The target is a Peptidase S26 domain-containing protein from Streptosporangiales.

Target sequence: MSVLLWVSGTAAGTALAAGAALAAARRRLVVVTVGGPSMEPTYVSGDRVLVLRRRSVRRGDVVVLAGPHDPPAGGLATTRWFVKRVAALPGDPVPERVRPAVPDPLVPPGKVVVLGDGARSADSRQWGYFPLDGVLGVAVRRLSRREG
Starting nanobody binder, numbered sequentially along the chain: DVQLVESGGGLVQPGGSLRLSCAASGRTFSRYSMGWFRQAPGKAREFVVAINSGGSTADAVSLEGRFTISRDNAKNTVYLQINSLRPEDTAVYYCASAISSGEVVGPRPEYFDYWGQGTLVTVSS

Predicted starting complex, target first:
């Protein structure tokens, strides 16, 4: 039995699997341009930010997510998209700053509490819980900053 | 309701460029987020680029910046500029729209309410 053939076959299989995993991970990446000041100084308006789609979300992650559904004004449906930091996940205590906006002591299943880093942020302090299934992904780095 | 009609597809050579157009009907084009998706034969529909009403964009990293979205609110039209075309860019390209707002544009197809019929782009091998 040739050990060289066995080792060569294993090395080739590992390289192909790694290449496929990298290609799959790359297809989960999007670049978004941030609008607004809610994540200052972490992100400012005009920043291009790399987002990894559909990852496990942890406390402290910056996420791109759809907001809670409000009835559309004038009969038009509106989806609102946000960039915010995860402050609490299901089963976590609701942060004291958010307690006036929600009735529960612990975050319910399927919900997330998010806060902006900036002084001017509309987030869970105003709107309460965001849907966890509305999370697009996690911001992993700033790629560029628009000259203002 | 909004109707979307894509145009500008066709046969091109590798390395070439192409501009797709999507004409939108409707009263409130300026409030819409607009996006481009594509579907190659035998593959799932994939996100290409999008732009919201405020001009913020999202783009797929795998496309290496070769795809640029722009909009002309006066003409109710969104464009897709495709550069450095490759055979793997062969696909039906779909324009999509939603009324949306916020700090970014979301690239998830389930958040787009209206879709065009698609325009075929073929890059010769």
């Amino acid at each position: 039995m040739s050990v060289l053939l066995w080792v060569s076959g294993t090395a080739a299989g590992t390289a192909l699997a790694a290449g496929a995993a990298l290609a799959a991970a790359r297809r989960r990446l999007v670049v978004v341009t941030v609008g607004g000041p809610s994540m200052e100084p972490t992100y400012v308006s005009g920043d291009r930010v790399l987002v990894l789609r559909r990852r496990s979300v942890r406390r402290g992650d910056v996420v791109v997510l759809a907001g809670p559904h409000d009835p559309p004004a004038g009969g038009l449906a509106t989806t609102r998209w946000f960039v915010k930091r995860v402050a609490a996940l299901p089963g976590d205590p609701v942060p004291e700053r958010v307690r006036p906006a929600v009735p529960d002591p612990l975050v319910p299943p399927g919900k997330v509490v998010v806060l902006g880093d900036g002084a001017r942020s509309a987030d869970s302090r105003q709107w309460g819980y965001f849907p966890l299934d509305g999370v697009l992904g996690v911001a992993v780095r700033r790629l560029s900053r628009r000259e203002g | 309701d909004v109707q979307l009609v894509e145009s500008g597809g066709g046969l091109v050579q590798p390395g070439g460029s192409l501009r797709l157009s999507c004409a939108a009907s409707g009263r409130t084009f300026s409030r819409y987020s607009m996006g481009w998706f594509r579907q190659a034969p035998g593959k799932a529909r994939e996100f290409v680029v999008a732009i919201n009403s405020g001009g913020s964009t999202a783009d797929a990293v795998s496309l290496e910046g070769r795809f640029t979205i722009s909009r002309d609110n006066a003409k109710n039209t969104v464009y897709l500029q495709i550069n450095s075309l490759r055979p793997e860019d062969t696909a039906v390209y779909y324009c999509a729209s939603a009324i949306s707002s916020g700090e970014v544009v979301g690239p998830r197809p389930e958040y787009f309410d209206y879709w065009g019929q698609g325009t075929l782009v073929t890059v010769s091998s």

Every structure and every outcome below is computed, judged from modelled complexes and the scores of their interfaces; none is measured.

What happens to the starting design with D to N at position 59, in CDR2, and E to P at position 103, in CDR3?

Prediction: This variant is expected to be a much weaker binder, so the starting design remains the running best. The binder's D59 forms a salt bridge with target R48, and E103 forms one with target K84 while its side chain also hydrogen-bonds to S38. Neither N nor P carries a negative charge, which probably costs both salt bridges. The model can't place the new residues with confidence.

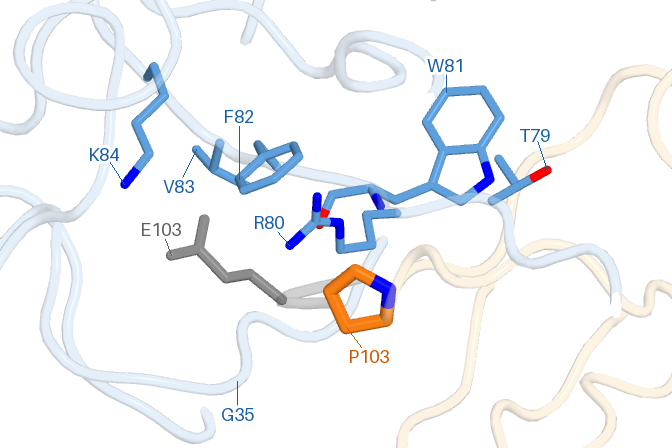
E103P laid onto the earlier design's pose, near target residues G35, W81, F82 and K84, with the old side chain gray, the new one orange and the target blue. These views use one predicted model apiece and draw its polar contacts as dashes; a bond that most other predictions lack is treated as absent in the text.

Two CDR3 neighbors change next: G to M at position 102 and E to S at position 103. Does the pair help?

Prediction: It scores far below the running best, which stays the starting design. G102 has only slight contact with target W81, whereas E103 bonds with G35, S38, W81, V83 and K84 and lies against F82. S is short and uncharged, so it likely can't replace the salt bridge to K84. No reliable placement emerges for either new residue, and the share due to M102 is unknown.

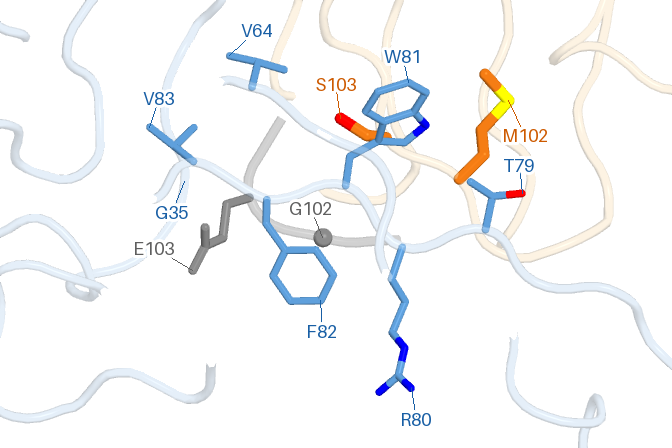
G102M and E103S laid onto the earlier design's pose, with target residues including G35, W81, F82 and V83.

How does the running best respond to S to D at position 56, in CDR2, together with R to H at position 108, in CDR3?

Prediction: The double swap is computed to be strongly unfavorable, and the starting design is kept. S56 only grazes target T33, V34 and G35. R108 does more: its side chain hydrogen-bonds to the backbone of D133 and rests against L136. H is shorter than R, which may put that contact out of reach, but the new pose is too uncertain to show it, and D56 could share the blame.

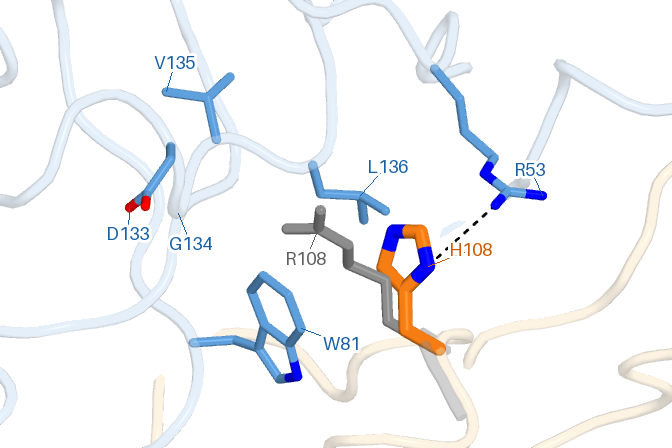
R108H beside target residues R53, W81, D133, G134, V135 and L136.

Now a single swap, S to T at position 100 in CDR3. Is one extra methyl group welcome?

Prediction: Not here; the variant is expected to be a weaker binder, by a plain but not drastic margin, and the running best is unchanged. S100 sits against target T79. T100 makes only light contact with T79 and W81, so the slightly bulkier side chain seems to fit less snugly in this setting.

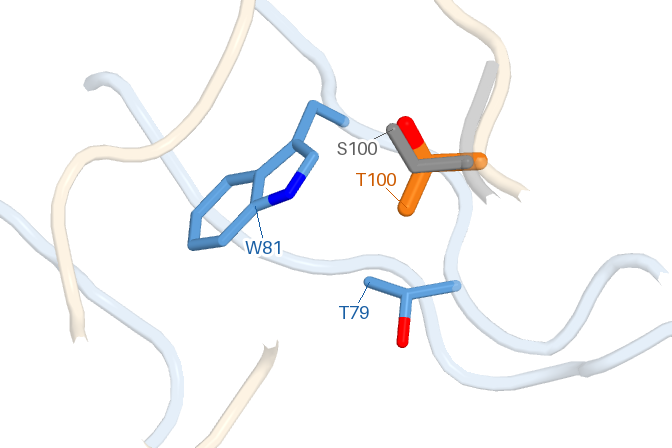
S100T beside target residues T79 and W81.

What if R becomes M at position 31, in CDR1, and G becomes F at position 106, in CDR3?

Prediction: The variant scores far below the running best, still the starting design. Both original residues are minor partners, R31 lightly meeting target L76 and G106 lightly meeting W81. Little contact is there to lose, so the drop may instead reflect the bulk of F where there was no side chain at all. That remains a guess, because the pose is unreliable and the swaps came together.

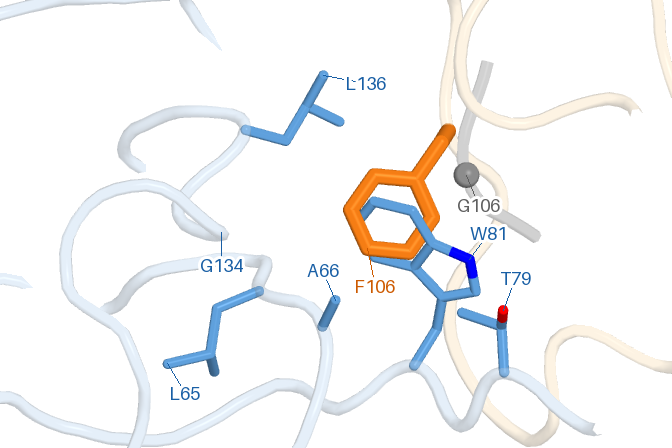
G106F laid onto the earlier design's pose, near target residues L65, A66, T79, W81, G134 and L136.

Consider D to F at position 59, in CDR2, with G to N at position 106, in CDR3. Can an aromatic ring stand in for the acid?

Prediction: This pair is computed to be highly unfavorable, and the starting design stays in place. D59 pairs with the positive charge of target R48 and also bonds backbone to backbone with V31. F has no charge to offer R48, a likely reason for the fall. The contribution of N106 can't be separated, and neither new residue is placed confidently.

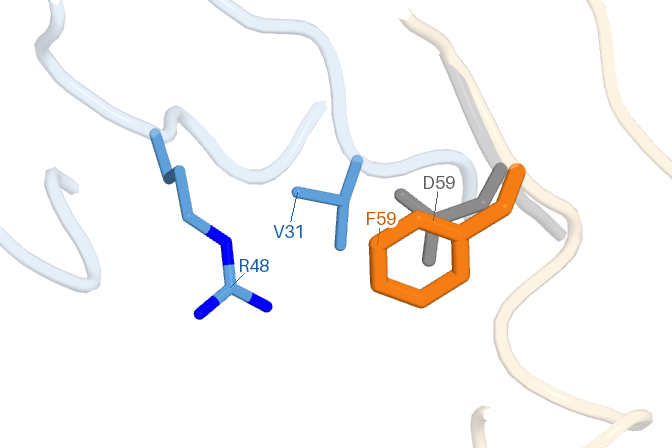
D59F beside target residues V31 and R48.

Next come two CDR3 swaps, E to Q at position 103 and P to W at position 107. Is Q, so close to E in size, an adequate substitute?

Prediction: The variant is expected to be a far weaker binder than the running best, which doesn't change. Q matches E in size and can still hydrogen-bond, but it is neutral, so the salt bridge to target K84 should be lost. P107 rests on target V30 and L136, and the much larger W may not fit there. With no trustworthy pose, the two effects stay entangled.

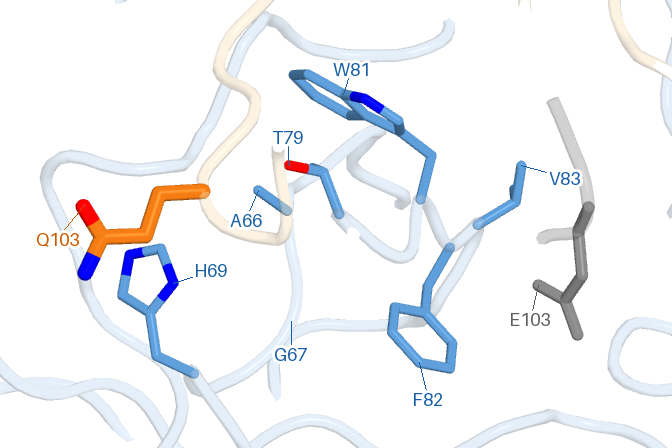
E103Q laid onto the earlier design's pose, with target residues including A66, T79, W81, F82 and V83.

Does the running best tolerate R to T at position 108 and Y to F at position 111, both in CDR3?

Prediction: It scores far lower with them, so the starting design is retained. R108 reaches the backbone of target D133 and touches L136; Y111 lies against A66, T79 and W81. T is much shorter than R and uncharged, which plausibly removes the first set of contacts. F keeps the ring of Y but drops its hydroxyl, and whether that matters can't be told from this pair or its uncertain pose.

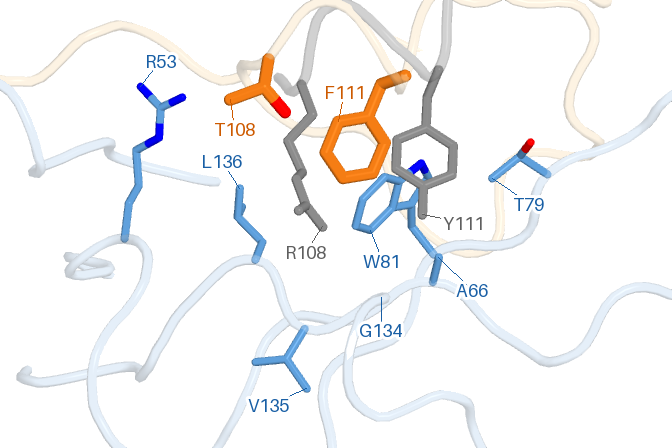
R108T and Y111F laid onto the earlier design's pose, with target residues including A66, T79, W81, V135 and L136.

E to N at position 103 in CDR3 is tried alone. What does this position contribute by itself?

Prediction: A great deal, it appears: the variant is computed to be far less favorable, and the starting design holds. No partner swap shares the blame this time. N is polar but shorter than E and neutral, so losing the charge opposite target K84 is a sensible explanation. The model gives no dependable position for N103.

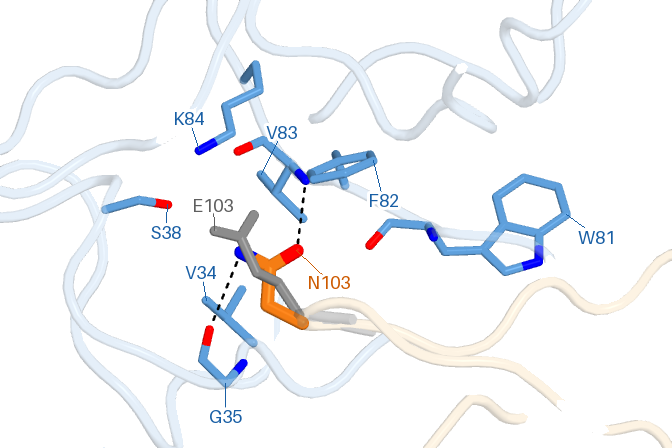
E103N beside target residues V34, G35, S38, W81, F82, V83 and K84.

Take S to N at position 56, in CDR2, and G to S at position 106, in CDR3. What do two small polar side chains do?

Prediction: The variant is expected to be a stronger binder, by a clear margin. It becomes the running best, and N56 and S106 are carried forward. N56 now rests against target T33, and S106 against W81, where the original residues had only light contact. Some contacts disappear: A58 with V32, S100 with T79, and the R108 hydrogen bond to D133. The new contacts may outweigh these losses, though the pair doesn't reveal which swap matters more.

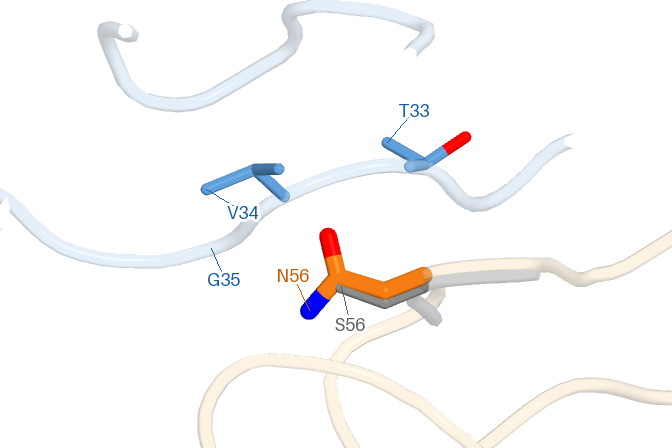
S56N beside target residues T33, V34 and G35.

From this new running best, what follows from S to Y at position 101 and S to A at position 106, both in CDR3?

Prediction: The variant scores below the running best, which is kept. Y101 retains the backbone pairing with target T79 and W81 and adds contact with T78 and R80, while A106 still touches W81. S100 also regains T79. Elsewhere, V104 loses W81 and Y111 loses T79. The large Y may disturb its neighbors, so more contact at one position needn't mean a better interface.

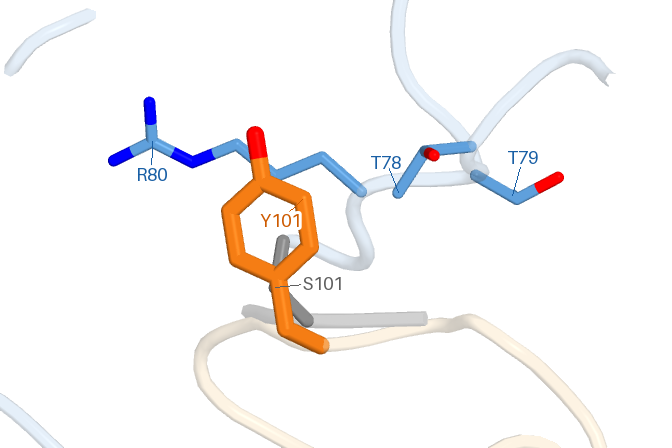
S101Y beside target residues T78, T79 and R80.

Would a smaller change at position 101, S to T, do better alongside S to K at position 106?

Prediction: No, this pair is computed to be much worse than the running best, which still carries N56 and S106. S101 bonds through its backbone to target T79 and W81, and S106 sits against W81. K is long and charged, a poor match for the place S106 holds beside an aromatic residue, though T101 may also contribute. The pose is too uncertain to decide.

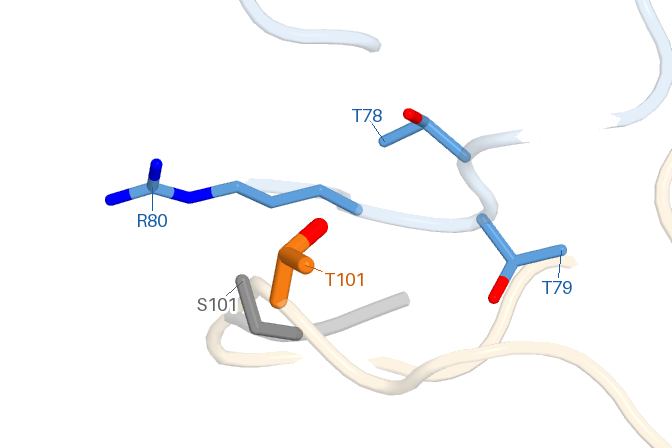
S101T beside target residues T78, T79 and R80.

What is the effect of T to A at position 57, in CDR2, with I to Y at position 99, in CDR3?

Prediction: The variant is expected to be a weaker binder, and the running best stands. A57 can't use a side-chain hydroxyl, but its backbone still makes two hydrogen bonds to target T33. Y99 keeps the contact I99 had with T78, and the binder's F47 and A58 gain V30 and V32. On paper little is lost, so these contacts don't explain the decline.

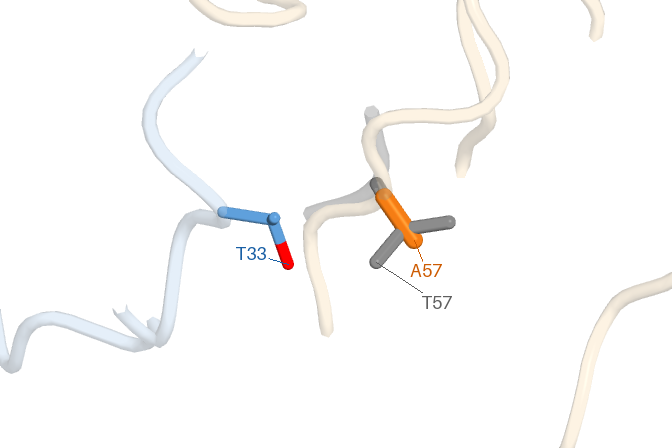
T57A beside target residue T33.

Position 57 changes again, T to S, this time with Y to L at position 111 in CDR3. Are these gentler swaps?

Prediction: They are not; the variant scores far below the running best, which remains. S57 keeps the backbone pairing with target T33 but loses the additional hydrogen bond. L111 still meets W81 but no longer T79, and P107 lets go of V30. Gains appear at A58, S100 and R108, yet they don't compensate. L lacks the aromatic ring and hydroxyl of Y, a possible cause, though S57 can't be excluded.

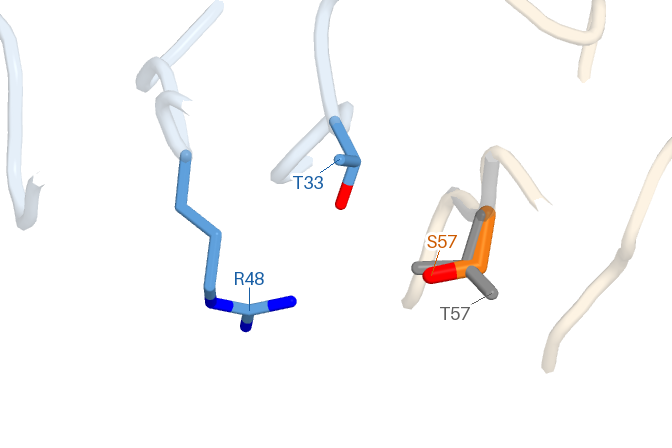
T57S beside target residues T33 and R48.

How does the running best fare with D to R at position 59, in CDR2, and E to Y at position 103, in CDR3?

Prediction: This variant is computed to be severely unfavorable, so nothing is carried forward. R59 would place a positive charge where D59 pairs with target R48, and like charges repel. Y103 would leave K84 without its acidic partner. Both changes work against the target's basic residues, although no confident pose confirms the details.

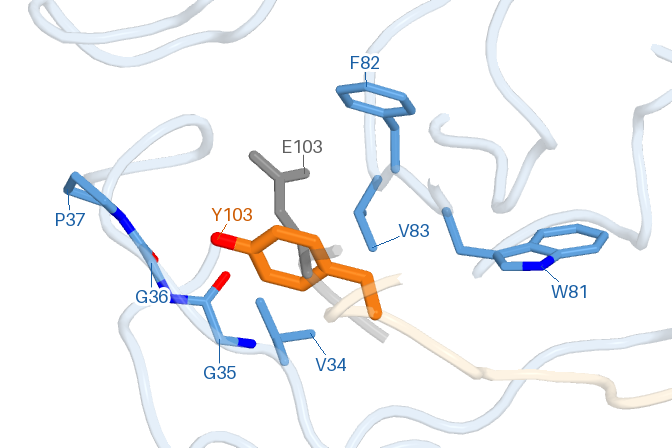
E103Y laid onto the earlier design's pose, with target residues including G35, P37, W81, F82 and V83.

Position 59 now goes from D to E, with nothing else altered. Does a longer acid suit CDR2 here?

Prediction: Yes, the variant is expected to be a clearly stronger binder and becomes the running best, with E59 joining N56 and S106. E59 preserves the salt bridge to target R48 and the backbone bond to V31, and it adds side-chain contact with V31. The extra length probably provides that contact without giving up the charge.

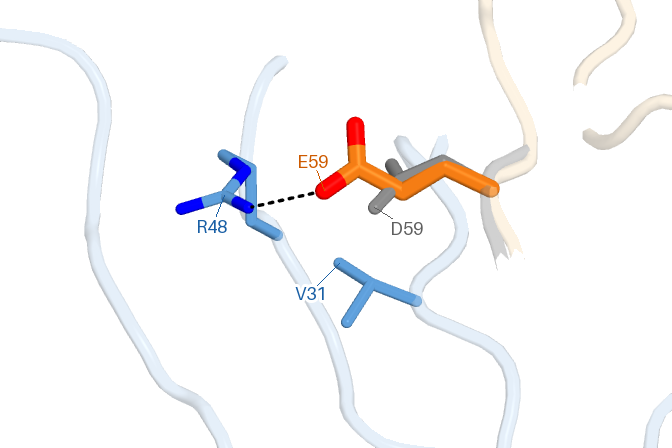
D59E beside target residues V31 and R48.

On this background, is V a workable replacement for E at position 103 in CDR3?

Prediction: The variant scores far below the running best, which keeps E103. This is a lone swap, so the drop belongs to this position. E103 touches target G35, F82 and V83, and it also bonds to S38 and K84. V could supply greasy contact but has neither charge nor polar groups in its side chain, which likely leaves K84 unpaired. Its modelled placement isn't reliable.

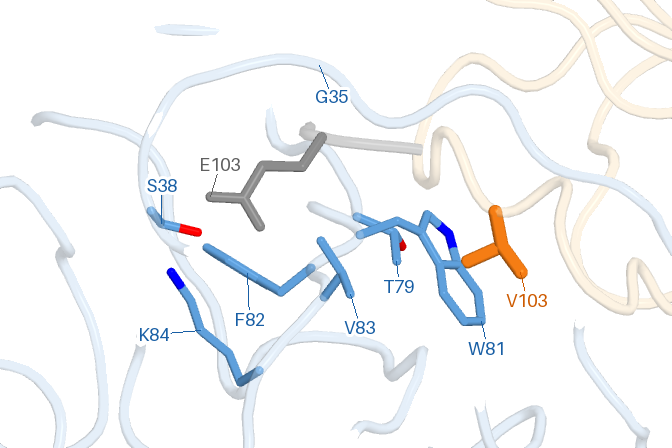
E103V laid onto the earlier design's pose, with target residues including G35, S38, W81, F82, V83 and K84.

What do I to K at position 99 and S to T at position 100, adjacent in CDR3, do together?

Prediction: The pair is computed to be more favorable, by a plain margin, and both swaps are carried forward. K99 gives up contact with target L76 and T78 but bonds backbone to backbone with T79. T100 moves from T79 to W81. E103 loses touch with G35, and P107 with V30. The contacts don't clearly account for the gain. T100 looked unhelpful alone in the starting design, so its value may depend on its surroundings or on K99.

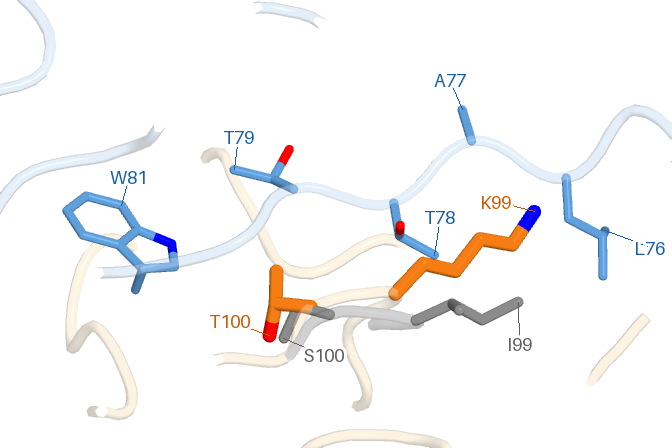
I99K and S100T beside target residues L76, A77, T78, T79 and W81.

The overall best is this last variant, carrying N56, E59, K99, T100 and S106, and it is predicted to be a far stronger binder than the starting design.

Best design: DVQLVESGGGLVQPGGSLRLSCAASGRTFSRYSMGWFRQAPGKAREFVVAINSGGNTAEAVSLEGRFTISRDNAKNTVYLQINSLRPEDTAVYYCASAKTSGEVVSPRPEYFDYWGQGTLVTVSS

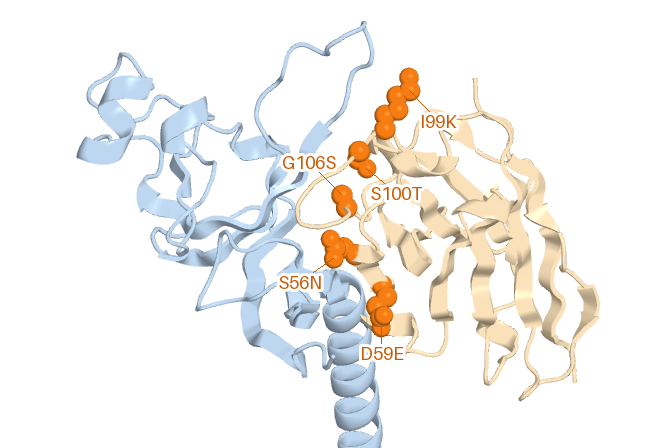
The whole complex, with the target pale blue, the binder pale orange, and the side chains that differ from the start shown as orange spheres.

What does this target want from a binder? The predictions favor acids opposite its basic residues. Position 103 needs E: all six replacements fall far behind, including N and V on their own, and none keeps the negative charge facing K84. Position 59 also wants an acid, to meet R48. E improves on D there, while N, F and R all sit in variants that fail badly, though each came with a second swap.

Beside target T33, N at position 56 belongs to a successful pair and D to a failed one. T at position 57 is best kept, since A and S both appear in weaker variants. Near W81, S at position 106 is the favored choice; F, N and K appear in much weaker variants and A in a moderately weaker one, always with a partner. At position 101, S with its backbone pairing to T79 and W81 is safer than Y or T, with the same caution.

R at position 108, P at 107 and Y at 111 are also worth keeping for their contacts around D133, L136, T79 and W81, although every test of them was paired. K99 and T100 are favored together, not shown to be good separately. Above all, the predictions advise against removing the acids at 59 and 103, and against assuming that a bulkier side chain or an added contact will improve the whole interface.